Minibinder design against Haemophilus influenzae HPPK

The target is 2-amino-4-hydroxy-6-hydroxymethyldihydropteridine pyrophosphokinase (HPPK) from Haemophilus influenzae.

Target sequence: MITAYIALGSNLNTPVEQLHAALKAISQLSNTHLVTTSSFYKSKPLGPQDQPDYVNAVAKIETELSPLKLLDELQRIENEQGRVRLRRWGERTLDLDILLYGNEIIQNERLTIPHYDMHNREFVIVPLFEIASDLVLPNSQIITELVKQFADHKMIKLNP

Starting binder: SEKKHLIFLIDIAIELYKKFGFSYLKDKVMGDVMRFVGSLFSKEEYEKIEKILEEYFDKDYEKFLEALKKLKKKAEKLQ

Here is the predicted structure of the unmutated complex.
Amino acid sequence: MITAYIALGSNLNTPVEQLHAALKAISQLSNTHLVTTSSFYKSKPLGPQDQPDYVNAVAKIETELSPLKLLDELQRIENEQGRVRLRRWGERTLDLDILLYGNEIIQNERLTIPHYDMHNREFVIVPLFEIASDLVLPNSQIITELVKQFADHKMIKLNP
Amino acid sequence: SEKKHLIFLIDIAIELYKKFGFSYLKDKVMGDVMRFVGSLFSKEEYEKIEKILEEYFDKDYEKFLEALKKLKKKAEKLQ
Repeated sequence: MITAYIALGSNLNTPVEQLHAALKAISQLSNTHLVTTSSFYKSKPLGPQDQPDYVNAVAKIETELSPLKLLDELQRIENEQGRVRLRRWGERTLDLDILLYGNEIIQNERLTIPHYDMHNREFVIVPLFEIASDLVLPNSQIITELVKQFADHKMIKLNP
Repeated sequence: SEKKHLIFLIDIAIELYKKFGFSYLKDKVMGDVMRFVGSLFSKEEYEKIEKILEEYFDKDYEKFLEALKKLKKKAEKLQ
């Protein structure tokens, strides 16, 4: 079993329900156990304010799936939850990203681990800190130092 | 800042495009780039940038890469 962290995000079609459905689907993956989930965090959309708010969370899992097989399963869950693509690079009903996979550093044509942008994302770092407050990333970044950048974030922690 | 974040994402897109071509940029990285373009540029500029990038994506390696580099320069000039 390898410990992995998954970021979940949605801003379309009842985002809280989308995250709950995605977590249920993750918990039902073979050779994988959902260990814990952060609180859900709500934030304002980037750009025009006519979009719904984002809801984000981070999940800790233990898995025997390889990094690429885990990616395949997460992409399947995204597709099954009603992919809505109005533009090639537009909004999505659900985003699932692998943040970390054990202590591995991976870069290939499908996957970058640690996630290429996680250190810039309050909606990743804050929930990750909630469930893994002593985490050290494979690139030697420390979660307690990363979270300091976001001390003044405006996200709202939602009640379940 | 959102400006610095956009510039970082464009650099990631350029690096991954040079290494792996269009397949890696397909869904996630370019989605992130365009989200910040939508936040930092006017609607008219967003649509123009999107059209140029979509025109060359998976069709013309050199022109797509050049379009990313031009976008980076535009982002660097934002206030």

The structures and effects described here all come from computational modelling and are plausible predictions that no experiment has checked.

The first mutant, K28R/F57Y, is expected to leave affinity unchanged. On binder helix 2, Arg28 keeps lysine's salt bridges to target Glu78 and Asp97, but loses the one to Asp95 and approaches the like-charged Arg83. On helix 3, Tyr57 lies against target Arg88 and Trp89 as phenylalanine does. The starting design remains the current lead.

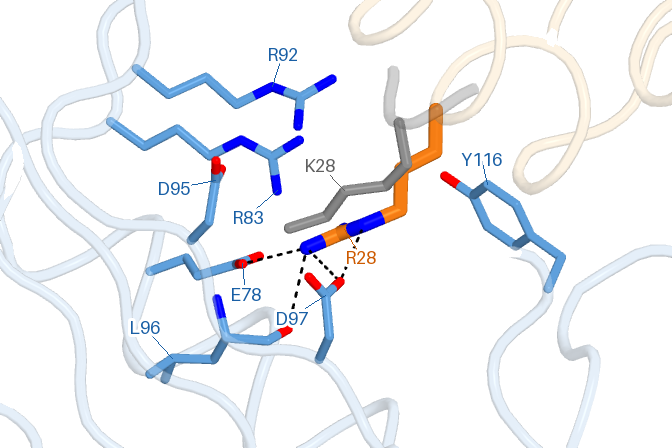
K28R among target Glu78, Asp95 and Asp97, with the old side chain gray, the new one orange and target residues blue. Here and below, any dashes link polar atoms that lie close in one sampled model; the text counts only contacts that most of the models share.

K26A/F57Y is expected to enhance affinity and becomes the current lead. Alanine removes a helix 2 lysine that only grazes target Arg88 and Trp89, while binder Tyr57 keeps the same partners. Taking a positive charge away from that arginine may help, although K26A is not tested alone.

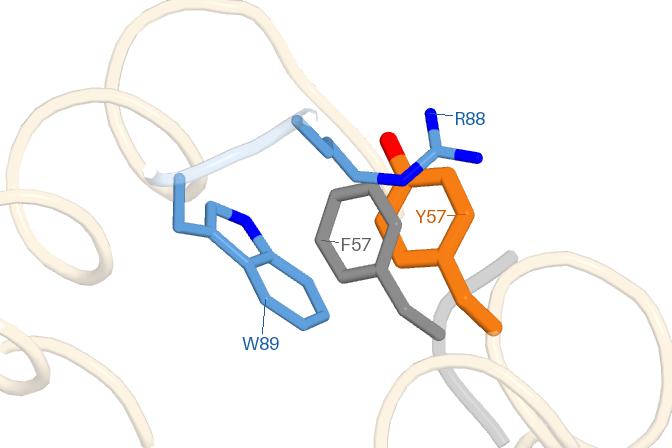
F57Y beside target Arg88 and Trp89.

With I12V/G31A/K73R, predicted affinity holds steady, and the edits are dropped. The smaller Val12 on helix 1 still reaches target Tyr116, and binder Ala31 adds a methyl group against target Trp89, to no evident net benefit. Binder position 73 has no lasting target contact either way.

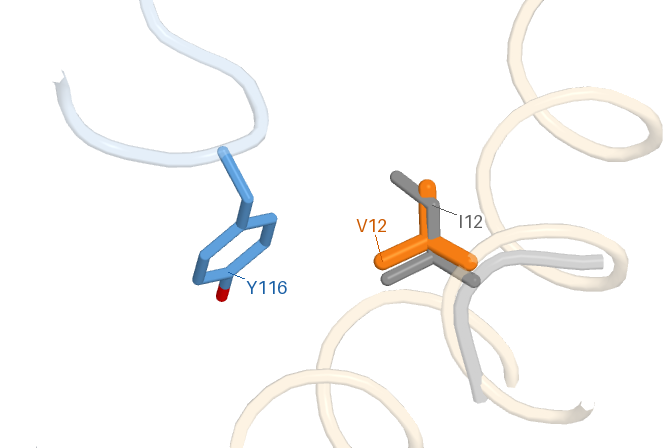
I12V beside target Tyr116.

No change in affinity is expected from K28R/F36L/E47D, so the lead stays. Binder Arg28 bridges to target Glu78, Asp95 and Asp97, where the lead's lysine reaches only Asp97, and binder Asp47 gains a salt bridge to target Arg87. Binder Leu36 loses most of phenylalanine's contact with target Leu46, which might offset those gains.

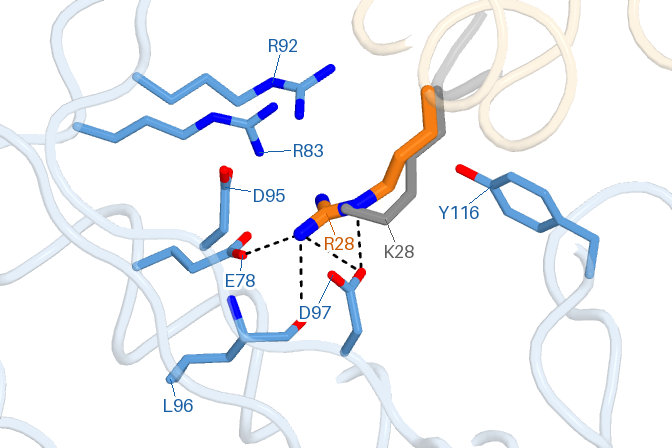
K28R with target Glu78, Arg92, Asp95 and Asp97.

I14K/F36L/S39A is also predicted to be neutral and is set aside. Binder Ala39 gives up serine's hydrogen bond to the target Gly47 backbone but stays against Leu46, from which binder Leu36 again withdraws. Position 14 is outside the interface. This end of helix 2 seems to tolerate smaller side chains.

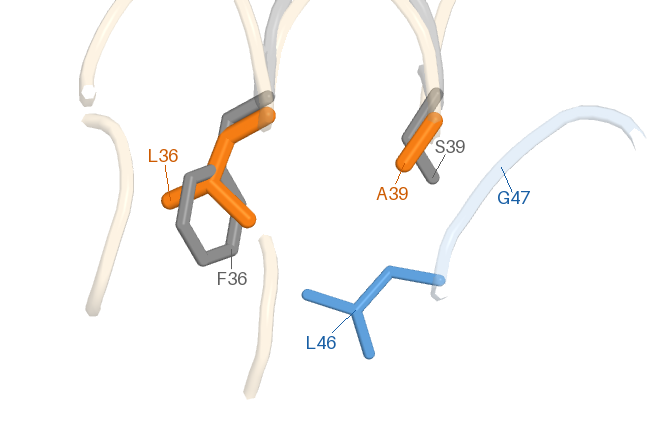
S39A and F36L near target Leu46 and Gly47.

F8L/L25E is expected to reduce affinity and is discarded. On helix 1, Leu8 loses the aromatic ring's contact with target His119. On helix 2, Glu25 gains hydrogen bonds to target Thr112, but puts a charge where leucine nestles against target Leu111 and Tyr116. Either the lost ring or the cost of partly burying a carboxylate could be responsible.

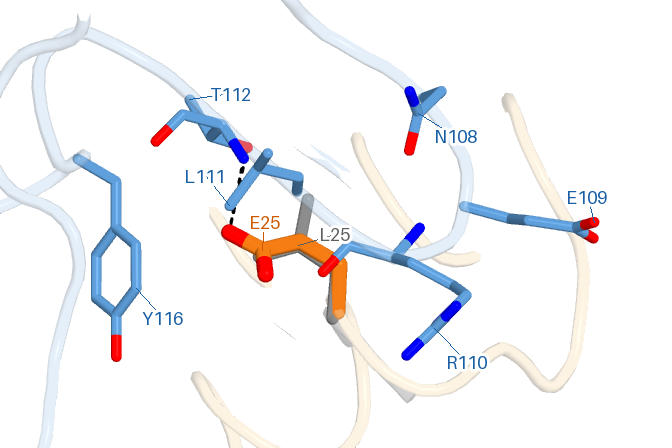
L25E with target Glu109, Leu111, Thr112 and Tyr116.

Predicted affinity barely moves with I12V/R35H/E54L, and the lead is retained. Binder His35 trades arginine's salt bridge to target Asp95 for packing against target Tyr54. Binder Leu54 still touches target Arg88 and Trp89 but cannot pair with the arginine's charge, and Val12 stays on target Tyr116. Neither salt bridge appears essential.

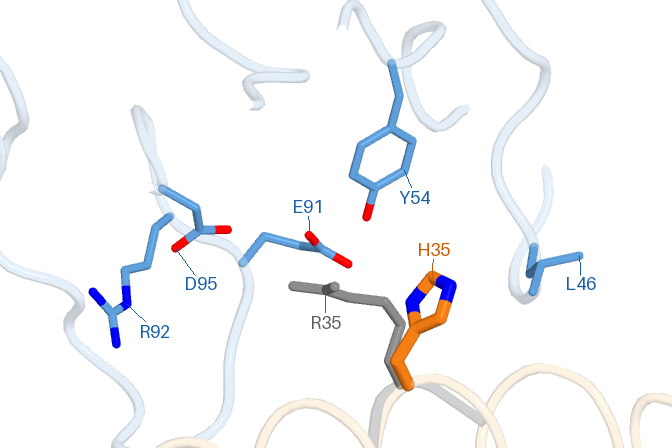
R35H near target Leu46, Tyr54 and Asp95.

F8Y/Y61A is expected to match the lead's affinity and is not kept. Binder Tyr8 exchanges packing against target His119 for a hydrogen bond to the Tyr116 backbone. Position 61, on helix 4, has no stable contact before or after.

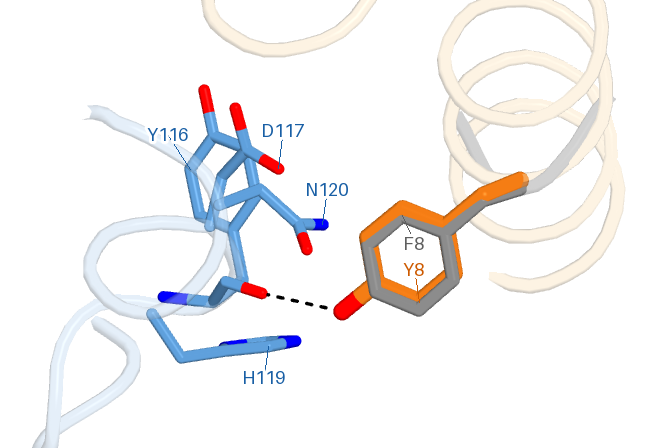
F8Y near target Tyr116 and His119.

The mutant F8Y/R35H/S39A is expected to enhance affinity, and all three edits enter the current lead. Here binder Tyr8 both bonds to the target Tyr116 backbone and rests on His119. Binder His35 loses the salt bridge to target Asp95, and Ala39 the hydrogen bond to target Gly47. Tyrosine's double role is the visible gain, but each edit has already appeared in a neutral mutant, so the benefit may depend on the combination.

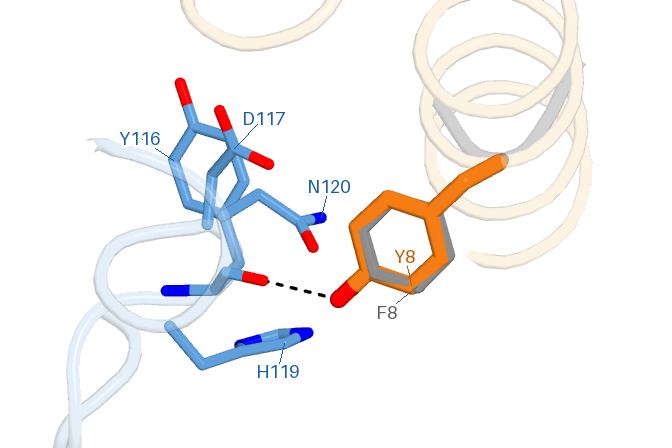
F8Y with target Tyr116, Asp117, His119 and Asn120.

K28R/G31A/E47D leaves expected affinity where it is, and the lead stands. Binder Arg28 adds bonds to target Glu78 and the Leu96 backbone, Ala31 meets target Trp89, and Asp47 pairs with target Arg87. The contacts do not explain why these additions bring nothing.

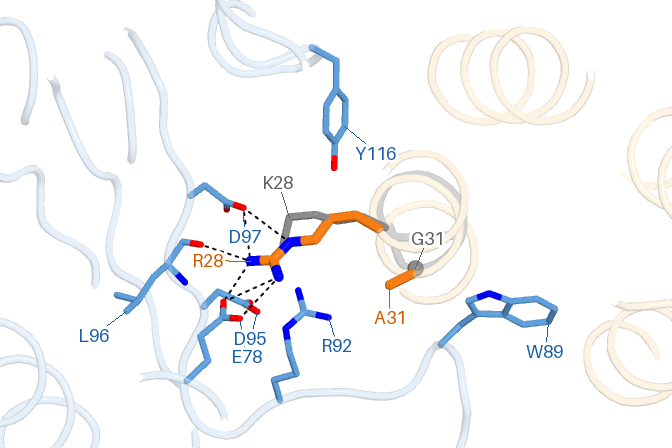
K28R and G31A with target Glu78, Trp89 and Asp97.

E15N/E47D makes no appreciable difference to predicted affinity and is dropped. Neither binder position holds a target contact before or after, which suggests that the salt bridge from Asp47 to target Arg87 forms unreliably.

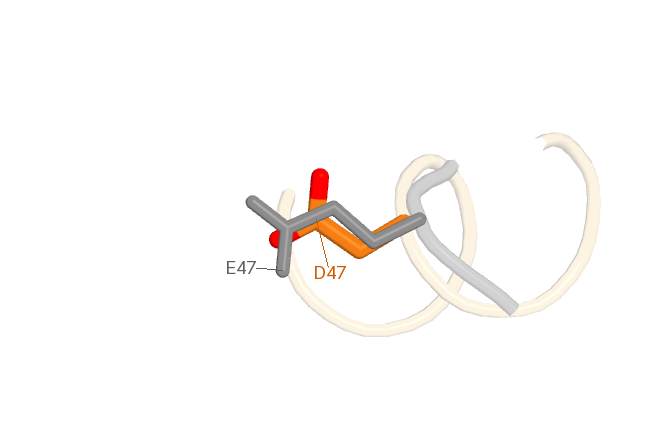
E47D, with no target residue near enough to draw.

For K28R/E47D/I52E, affinity is again expected to be level with the lead, which stays. Binder Arg28 extends its salt bridges beyond target Asp97 to Glu78 and Asp95, Asp47 finds target Arg87, and position 52 remains out of contact. Repulsion between Arg28 and target Arg83 and Arg92 may temper the gains.

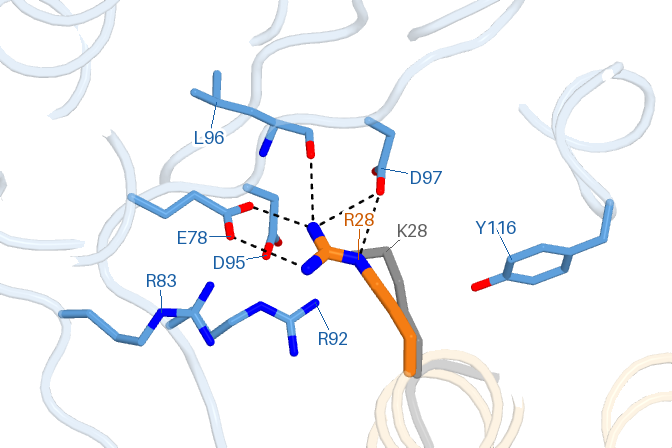
K28R among target Glu78, Arg83, Arg92, Asp95 and Asp97.

F36L/E55K/Y57F is predicted to preserve affinity and is not adopted. Binder Leu36 loosens the contact with target Leu46, and position 55 stays clear of the target. Binder Phe57 covers target Arg88 and Trp89 as tyrosine does, so the hydroxyl looks dispensable.

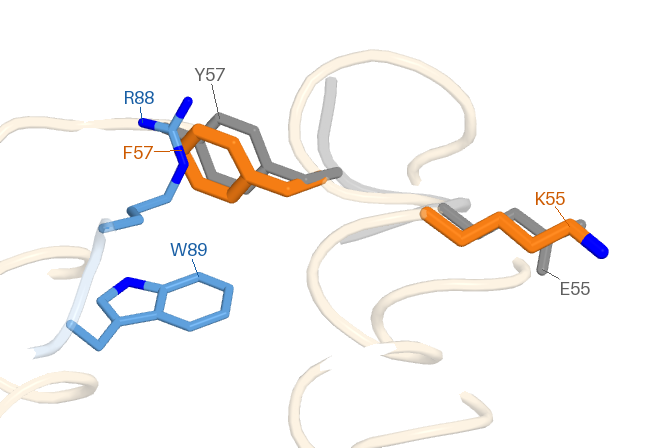
Y57F and E55K, shown with target Arg88 and Trp89.

The double reversion H35R/Y57F has no expected effect on affinity, leaving the lead in place. Binder Arg35 replaces histidine's glancing contacts with packing on target Leu46 and a salt bridge to Asp95, but sits near the positive Arg92. Binder Phe57 keeps its partners. This suggests that neither His35 nor Tyr57 is needed for the earlier gains.

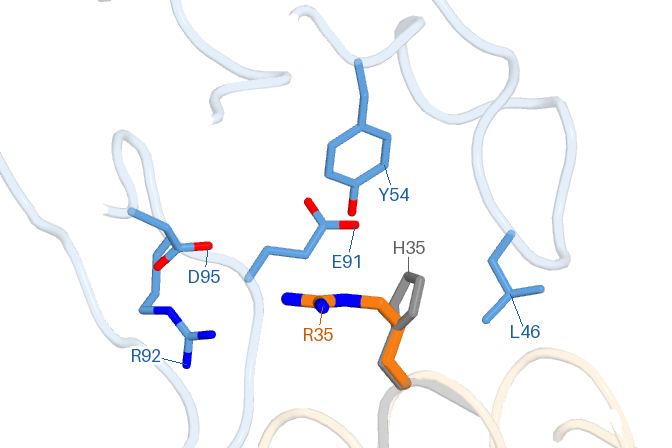
H35R near target Leu46, Arg92 and Asp95.

Reduced affinity is expected for H35E/F36L/E54D, which is rejected. Binder Glu35 gains a hydrogen bond to target Tyr54 but brings negative charge toward Glu91 and Asp95. The shorter binder Asp54 keeps its salt bridge to target Arg88 while losing the packing on Arg88 and Trp89. Since F36L is tolerated elsewhere, these two edits are the likelier causes.

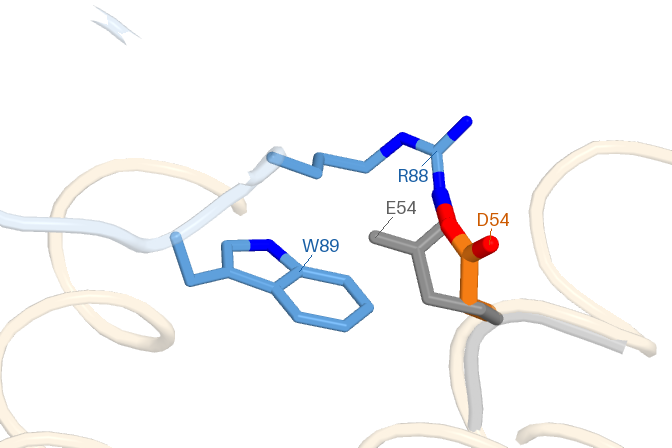
E54D beside target Arg88 and Trp89.

L25H/D32M/Y57M is expected to reduce affinity sharply and is discarded. On helix 2, Met32 cannot reproduce aspartate's hydrogen bond to target Tyr116 or its salt bridge to Arg121. Binder His25 bonds to target Thr112 but loses the backbone-to-backbone hydrogen bond with Glu109. Binder Met57 still touches target Arg88 and Trp89, though without a ring. The lost polar bonds are a plausible cause, but no edit is isolated.

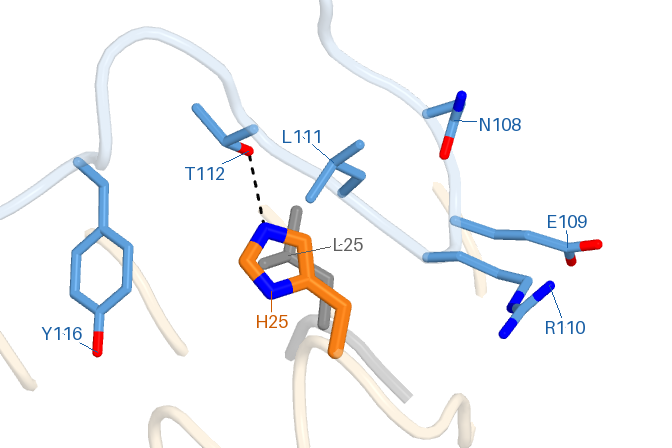
L25H with target Glu109, Leu111, Thr112 and Tyr116.

With H5N/E54L/K73R, the prediction is reduced affinity, so the lead is unchanged. Binder His5 hydrogen-bonds to target Asp117 and lies against it and Asn120, whereas asparagine merely brushes Asn120. Binder Leu54 forfeits the salt bridge to target Arg88, and position 73 remains uninvolved. E54L and K73R each occur in neutral mutants, making H5N the main suspect.

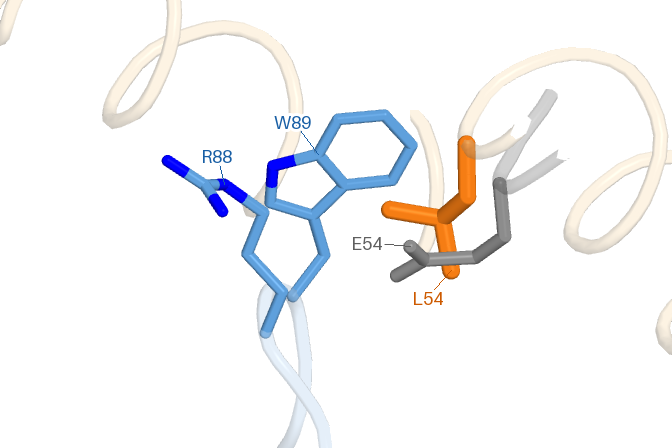
E54L beside target Arg88 and Trp89.

I12V/L16V/K28R is expected to enhance affinity slightly and becomes the current lead. Binder Val12 firms up a marginal contact with target Tyr116, while Val16 gives up a faint one with target Gln107. Binder Arg28 adds salt bridges to target Glu78 and Asp95, bonds to the Leu96 backbone and lies along Arg92. Earlier mutants carrying K28R or I12V are neutral, so the small gain cannot be assigned to one edit.

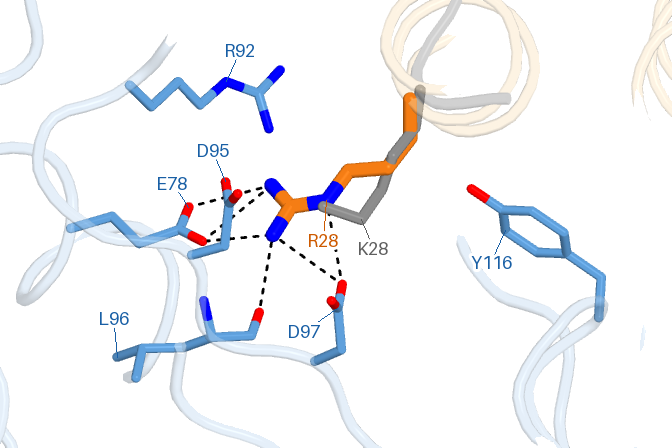
K28R with target Glu78, Arg92, Asp95, Leu96 and Asp97.

The best design overall carries F8Y/I12V/L16V/K26A/K28R/R35H/S39A/F57Y. Its interface is modelled with confidence, and its affinity is expected to be far higher than that of the starting binder.

Final binder: SEKKHLIYLIDVAIEVYKKFGFSYLADRVMGDVMHFVGALFSKEEYEKIEKILEEYYDKDYEKFLEALKKLKKKAEKLQ

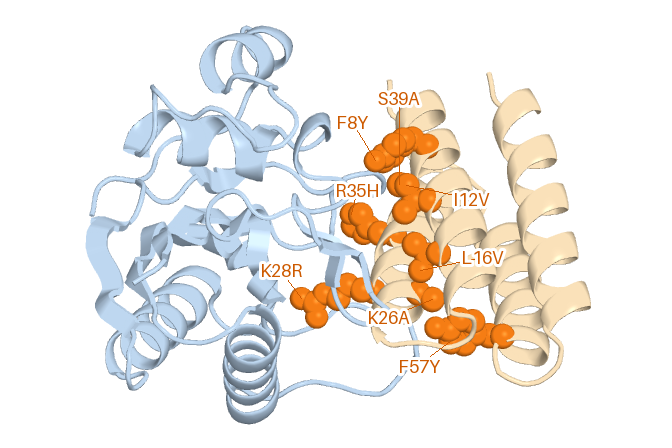
The final complex, with the target pale blue, the binder pale orange and side chains that differ from the start as orange spheres.

The predictions favor a binder that surrounds target Tyr116 and its neighbours. On helix 1, that means histidine at position 5 for target Asp117 and an aromatic ring at 8 for target His119, with tyrosine adding a backbone hydrogen bond. On helix 2, it means a nonpolar leucine at 25 and aspartate at 32 to engage target Tyr116 and Arg121. Lysine or arginine at 28 suits the target's acidic Glu78, Asp95 and Asp97.

Around target Arg88 and Trp89, the favored binder keeps the packing of Met30, Met34 and Leu53, which are never varied, with phenylalanine or tyrosine at 57, a side chain long enough to pack at 54, and alanine in place of lysine at 26. Binder positions 12, 36 and 39 accept smaller residues, and extra salt bridges seldom improve predicted affinity. Judging from combined edits, the changes to avoid are removing His5, Asp32 or the ring at 8, putting a polar residue at 25 or an acid at 35, and shortening Glu54 to aspartate.